# Fitting a nanobody to the strands and helix of Dehalobacter Prp

A lone tryptophan sat near the C-terminus of the target, the ribosomal-processing cysteine protease Prp from an unclassified Dehalobacter. It bordered a site made of β-strands, loops and part of a helix.

Target sequence: MIKVSVSNNGFSVHGHANFKPYGEDIVCSAVSAITQSIANGLYKFCDASYASHEGLLAVYVSNPDDCCKALLFSLRYGLQQIQKEFPEYLSLTEVWDCA

Starting nanobody (VHH): QVQLVESGGGLVQAGGSLRLSCAASGFTISNHDMRWYRQAPGKEREWVAAISSNGGTPYYADSVKGRFTISRDNAKNTVYLQMNSLKPEDTAVYYCNVDVFESFFDVYDYWGQGTQVTVSA

Predicted complex (target, then binder):
């Protein structure tokens, strides 16, 4: 199972999908493609930093403006579409500050 | 400390209904996908249903679609599984499950102790 947290202050991605066959894990590939694309956007347009551990990628955004929030909402939307098709393999934790 | 406590299991005749509860503590369920799994004797644990954090969108395994309904009550910090039209094949221990981020870098997978559901022919 891939575990993702998304908020106005960034995202983190943990784990690996145990989708068969393992070497052709389409959920892992889809999540990697969208998270890498959004991370590059965050680096370009936001005050973003990242940390990488074994099996973890995290991107943190300091003082996010509307551009940063739009990128993170786009990530959330894309992950929800993947979850809709593969709900067993993708877990989302979402925290959105409406104030 | 994160805890999940399932309840509401029991013995029921085929065609009957049960409602399972999963009371959560140590975190707020509103921000998390909440999941039900089950494990029959001699079988692997299998996913049954999930309810998303945002908007409360439910998802179901094909074997339970149309018979089971997952829901949440954020005020009570509790997730429910309404099981209708029960079959002997639904006999299993049912587990509540969640992933909780304890820090930006650390996520842990938590399980309840389970509740037994037995469906007699």
């Amino acid at each position: 199972m891939i575990k993702v947290s998304v908020s106005n202050n960034g995202f983190s991605v943990h784990g690996h999908a145990n989708f068969k066959p393992y070497g052709e894990d389409i959920v892992c590939s889809a999540v990697s493609a969208i998270t890498q694309s959004i991370a590059n956007g965050l680096y370009k347009f936001c005050d973003a930093s990242y940390a990488s551990h074994e099996g973890l990628l995290a991107v943190y955004v300091s003082n996010p403006d509307d551009c940063c929030k739009a990128l993170l909402f786009s990530l959330r939307y894309g992950l929800q579409q993947i979850q809709k098709e593969f709900p067993e393999y993708l877990s989302l934790t979402e925290v959105w500050d409406c104030a | 400390q994160v805890q999940l406590v399932e309840s509401g299991g029991g013995l029921v005749q085929a065609g009957g209904s049960l409602r399972l509860s999963c009371a959560a503590s140590g975190f707020t369920i509103s921000n998390h996908d909440m999941r039900w799994y089950r494990q029959a004797p001699g079988k692997e644990r299998e996913w049954v249903a999930a309810i998303s954090s945002n908007g409360g969108t439910p998802y179901y395994a094909d074997s339970v679609k149309g018979r089971f309904t997952i829901s949440r009550d954020n005020a009570k910090n509790t997730v429910y599984l309404q099981m209708n039209s029960l079959k002997p094949e639904d006999t299993a221990v049912y587990y509540c499950n969640v992933d909780v981020f304890e820090s930006f870098f650390d996520v842990y997978d938590y399980w309840g102790q389970g509740t037994q559901v037995t469906v007699s022919a």

None of these binders was made or assayed, so all structures and outcomes are predictions. Numbering runs sequentially along each chain, with no antibody scheme. Each design was built from, and compared with, the best one so far, called the reference.

## The CDR loops

The starting nanobody had no reliably modelled pose, so I can't say what its residues touched. Design 1 combined S53D in CDR2 with F104I in CDR3, and the predicted effect on binding was unfavorable. The pose stayed uncertain, and the added charge could not be separated from the lost ring.

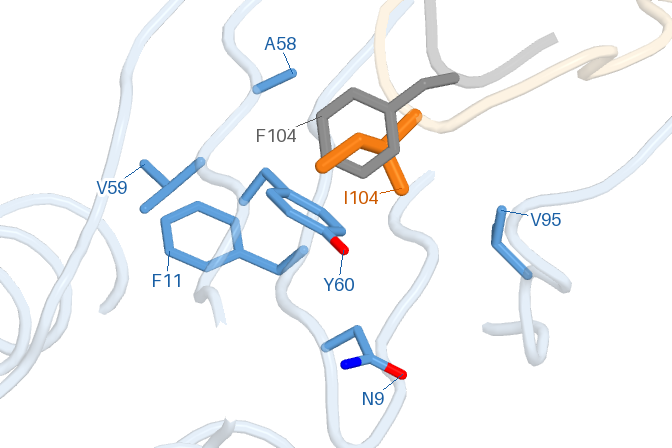
F104I near target F11, A58 and Y60, with the old side chain in gray, the new one in orange and target residues in blue. Dashes in these pictures mark polar contacts in a single prediction; a bond that most other predictions lack is treated as absent in the text.

Design 2 removed two negative charges, through D33I in CDR1 and D106N in CDR3. Following these swaps, the binder was expected to bind more weakly. No dependable pose emerged to explain why.

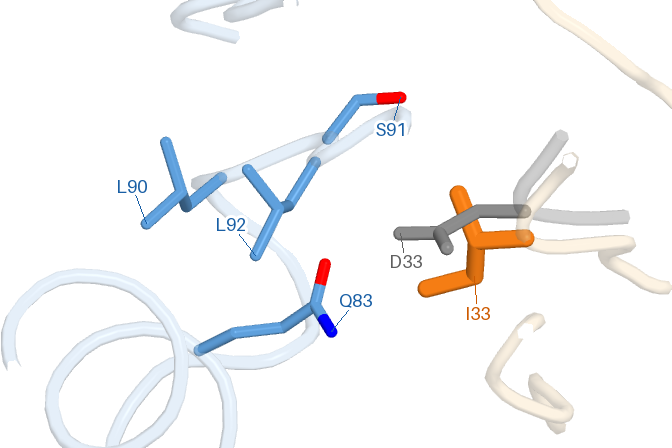
D33I with target Q83, L90, S91 and L92.

Design 3 introduced tyrosines with R35Y in CDR1 and N54Y in CDR2. This variant was predicted to bind less strongly. Both swaps added aromatic bulk, but its placement remained unresolved.

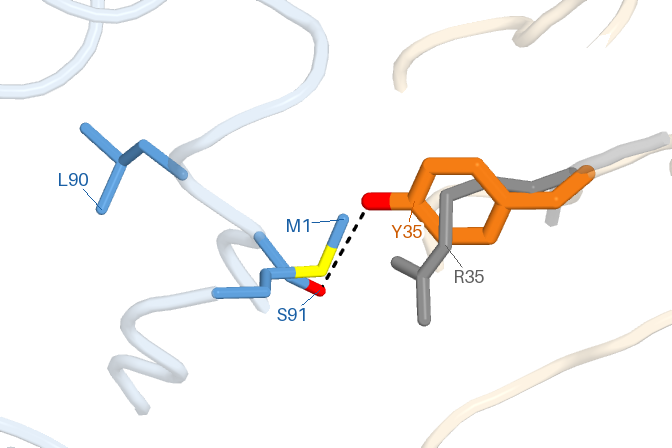
R35Y with target M1, L90 and S91.

Design 4 paired Y59D in CDR2 with the charge reversal D109K in CDR3. Computed target engagement was reduced relative to the reference, again without trustworthy contacts to interpret.

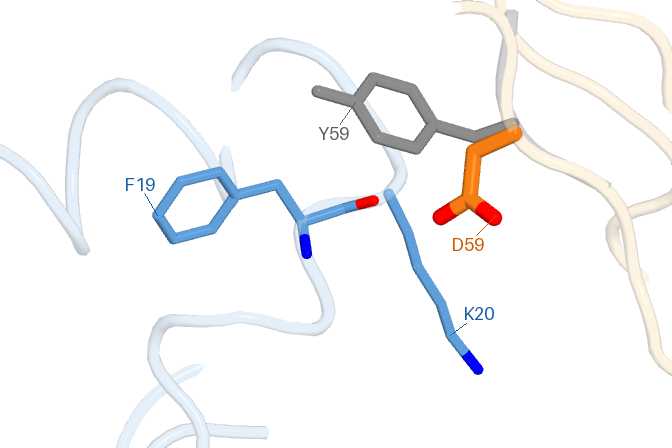
Y59D with target F19 and K20, the old binder overlaid on the new pose.

Design 5 put neutral polar side chains into CDR3 with V107S and D109Q. The prediction was unfavorable, and the binding geometry was still unclear.

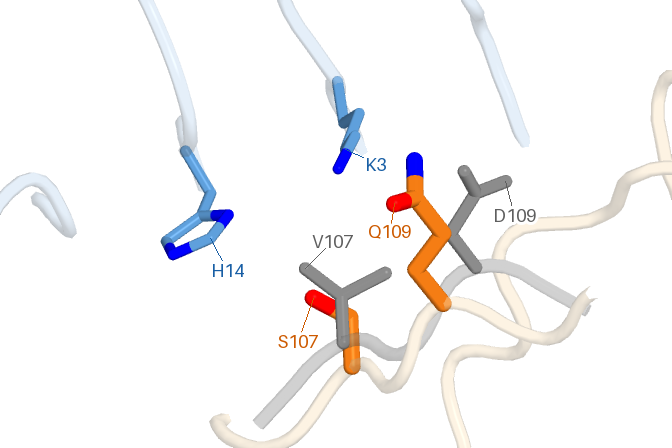
V107S and D109Q with target K3 and H14.

Design 6 made the single CDR2 swap Y59S, keeping a hydroxyl but dropping the ring. Afterwards, modelled binding was weaker. The ring may therefore have been useful, although no pose established how.

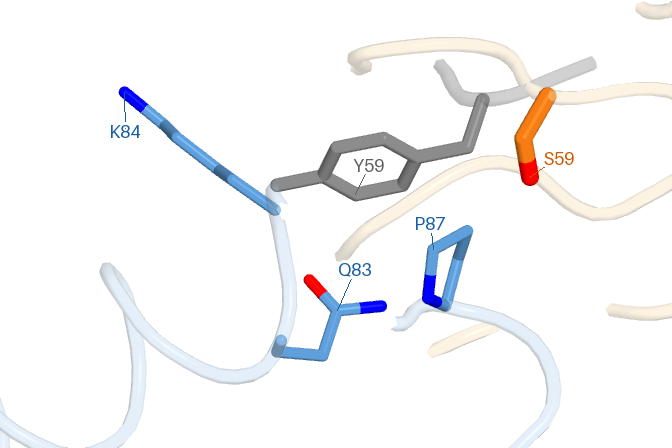
Y59S with target Q83, K84 and P87.

Design 7 traded two hydrophobic CDR3 residues for polar ones, using F105T and V107N. The variant was expected to bind less strongly. It had no convincing pose either, and the starting sequence remained the reference.

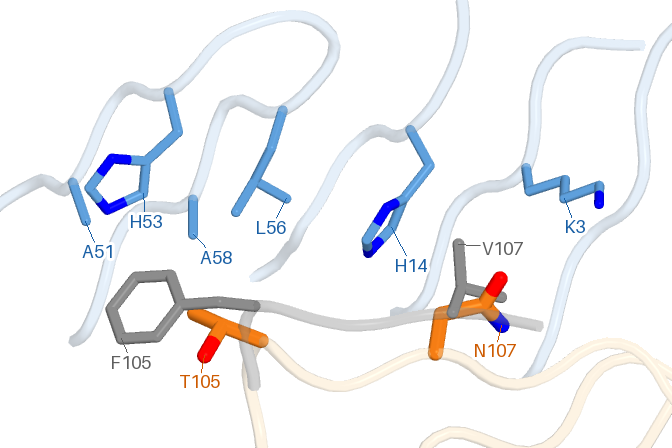
F105T and V107N with target K3, H14, A51, H53, L56 and A58.

## CDR3 and the target's strands

Design 8 changed a CDR3 phenylalanine, whose contacts were unknown, with F104L. Predicted engagement improved, and this became the reference. A credible pose appeared, in which binder L104 rested against target F11, S12 and Y60 and made a backbone hydrogen bond to S12. The smaller, more flexible leucine plausibly let the loop settle against the strand.

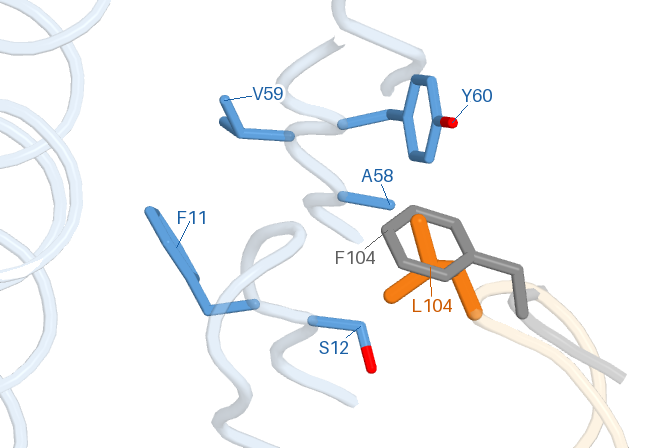
F104L with target F11, S12, A58, V59 and Y60.

Design 9 applied L104I to the leucine lying against target F11, S12 and Y60. The computed effect was neutral, so leucine stayed. Isoleucine kept F11, Y60 and the backbone bond to S12, while its packing shifted from S12 to A58. Either aliphatic shape apparently fitted, which made S53D the likelier problem in design 1.

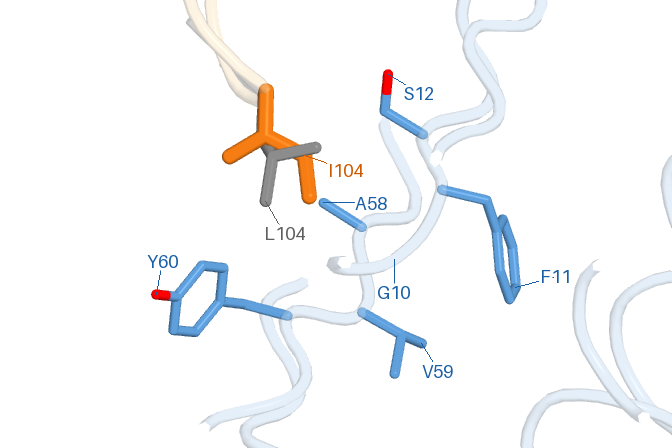
L104I with target F11, S12, A58 and Y60.

Design 10 combined Y59M and F101T. Binder Y59 had lain across target Q83 and K84 on the helix and P87 just beyond it, while F101 in CDR3 had covered the target's strand residues K3, V4, S5, H14 and T93. Following the swaps, predicted binding was far weaker, and the pose became unreliable. Broad rings probably covered these surfaces better than methionine or threonine could, though the loss could not be assigned to either swap alone.

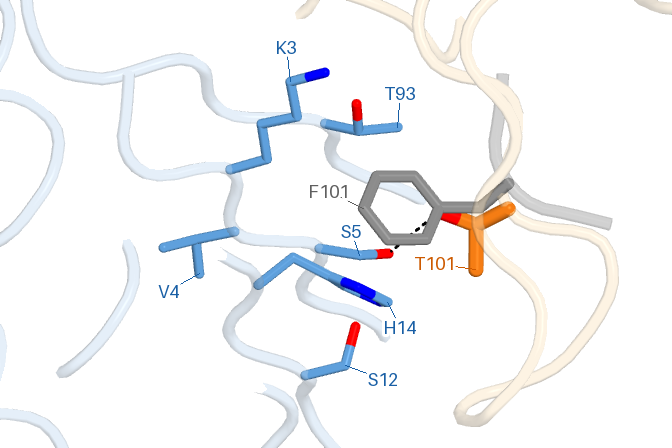
F101T with target K3, V4, S5, S12, H14 and T93.

## CDR1 and the surface around target S91

Design 11 made the swaps D33Y and R35W. Binder D33 had hydrogen-bonded to target Q83 and the backbone of L92, also packing against L92. Binder R35 had touched target M1 and hydrogen-bonded to S91. The variant was predicted to bind far less strongly and was dropped. With no dependable pose, crowding by the large rings was only a guess.

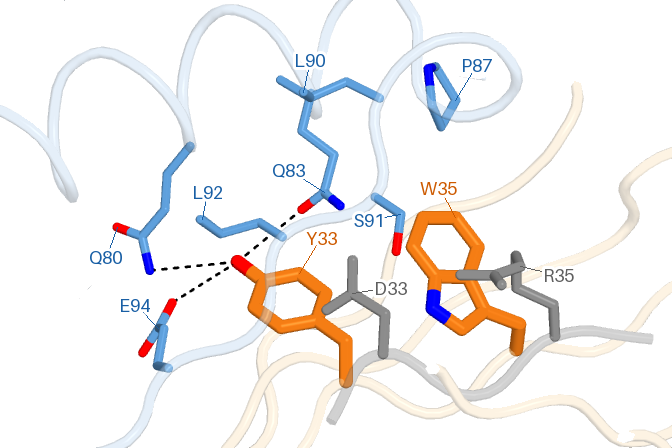
D33Y and R35W with target Q83, P87, L90, S91 and L92.

Design 12 used R35P alone, removing the arginine that reached target M1 and S91. Modelled engagement was comparable to the reference, which kept its arginine. Proline made no lasting target contact, suggesting that the arginine's interactions contributed little.

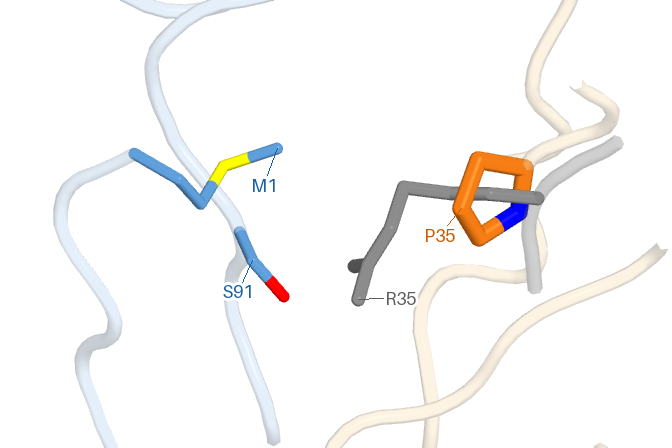
R35P with target M1 and S91.

Design 13 isolated D33Y, replacing the aspartate bonded to target Q83 and L92. The prediction was strongly favorable, and the swap was carried forward. Binder Y33 nestled against target Q83, L90 and S91 and hydrogen-bonded to the backbone of P87. Tyrosine likely filled this space better, offering a polar tip without the cost of burying a charge. The result also implicated R35W in design 11, at least when placed beside Y33.

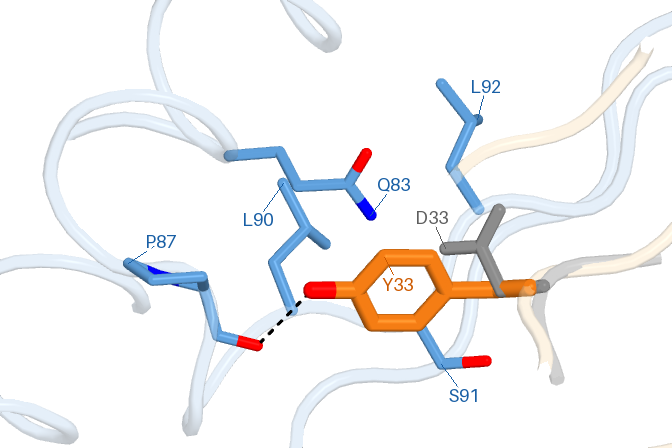
D33Y with target Q83, P87, L90, S91 and L92.

## Around the rim of the interface

Design 14 combined N54Y and T57D, at CDR2 positions that had made no consistent target contact. With these swaps, the binder was expected to bind more strongly, and both entered the reference. Binder Y54 lay against target E94 and hydrogen-bonded to its backbone, while D57 found no steady partner. Binder N31 also switched from packing against E94 to bonding with its backbone.

The tyrosine's longer reach offered a plausible explanation, but an indirect contribution from T57D could not be excluded. N54Y had also been part of the unfavorable design 3, with a different partner swap and background.

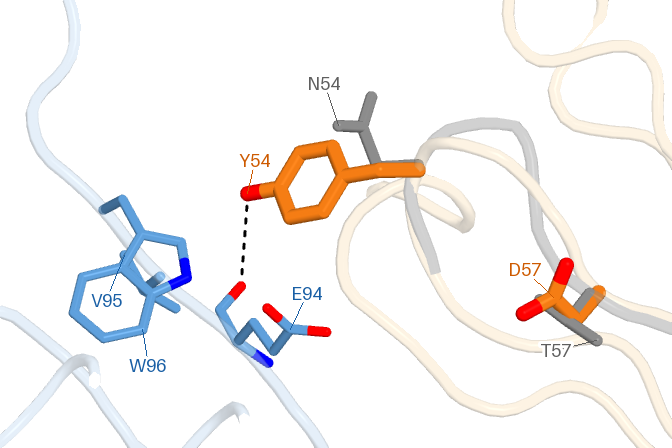
N54Y and T57D with target E94, V95 and W96.

Design 15 tried R35L in CDR1, where the arginine by then touched only target M1. This variant was predicted to bind about as strongly, so the reference was unchanged. Leucine only grazed M1. Like proline, it suggested that the position needed neither a positive charge nor much contact.

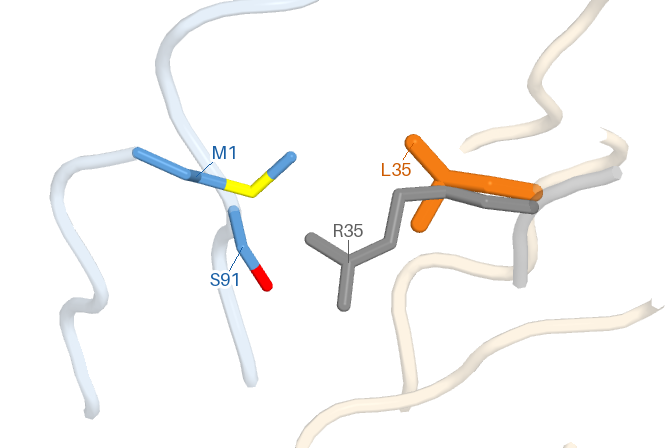
R35L with target M1 and S91.

Design 16 added acids through G55D in CDR2 and F105E in CDR3. Binder G55 had had no stable contact, whereas F105 had leaned on target A51 and L56. Computed engagement improved relative to the reference, and both swaps were kept. D55 formed a salt bridge with R76 and a hydrogen bond with Q80 on the target helix. E105 gave up A51, stayed against L56 and hydrogen-bonded to target Y60.

Other contacts shifted too. Binder S53 gained a hydrogen bond to the target's L92 backbone and packing against E94. Binder L104 regained packing against target F11, while N31 and Y54 each lost a hydrogen bond to the E94 backbone. Both carboxylates seemed to have found suitable partners, but neither swap was tested alone.

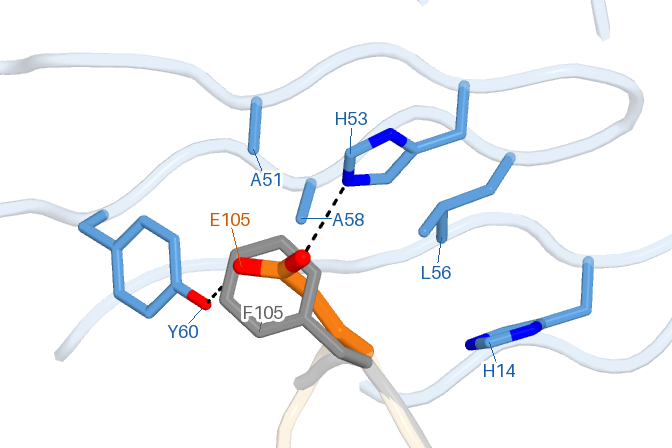
F105E with target H14, A51, H53, L56, A58 and Y60.

## The whole interface

Design 16 was the best overall, carrying D33Y, N54Y, G55D, T57D, F104L and F105E. It was predicted to bind far better than the start, with a confidently modelled interface.

Final sequence: QVQLVESGGGLVQAGGSLRLSCAASGFTISNHYMRWYRQAPGKEREWVAAISSYDGDPYYADSVKGRFTISRDNAKNTVYLQMNSLKPEDTAVYYCNVDVFESLEDVYDYWGQGTQVTVSA

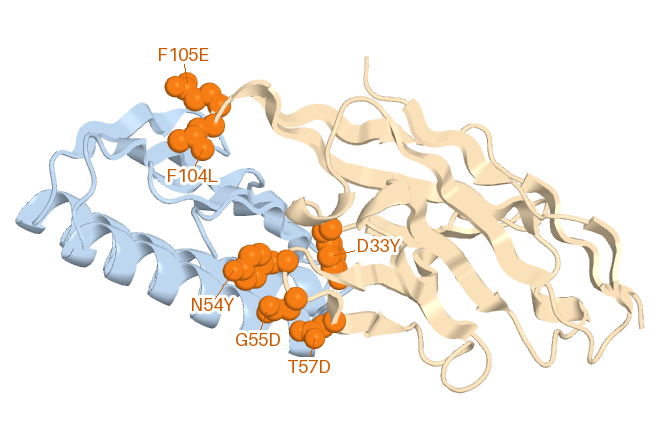
The whole final complex, with the target in pale blue, the binder in pale orange and side chains that differ from the start as orange spheres.

On the target's strands, the predictions favored an aliphatic residue at binder position 104, either leucine or isoleucine, against F11 and Y60. In the final model, L104 also made backbone hydrogen bonds to target S12 and H14. Nearby, binder F101 covered the surface around target V4 and T93, V107 touched K3 and H14, and D99, which was never varied, formed a salt bridge with K3.

Where the target helix gave way to a loop, the clearest preference was for tyrosine at binder position 33. Binder Y59 and framework W47 added aromatic packing around target P87. At the rim, the favored swaps came in pairs, so the evidence for each was less direct. They placed Y54 against target E94 and the lone tryptophan W96, an acid at 55 facing target R76 and Q80, and a glutamate at 105 reaching target Y60.

The predictions argued against stripping the rings from binder positions 59 and 101 together, and probably against aspartate at 53. Position 35 tolerated arginine, proline or leucine, but both designs with a large aromatic there fared worse, so bulk at that position looked best avoided.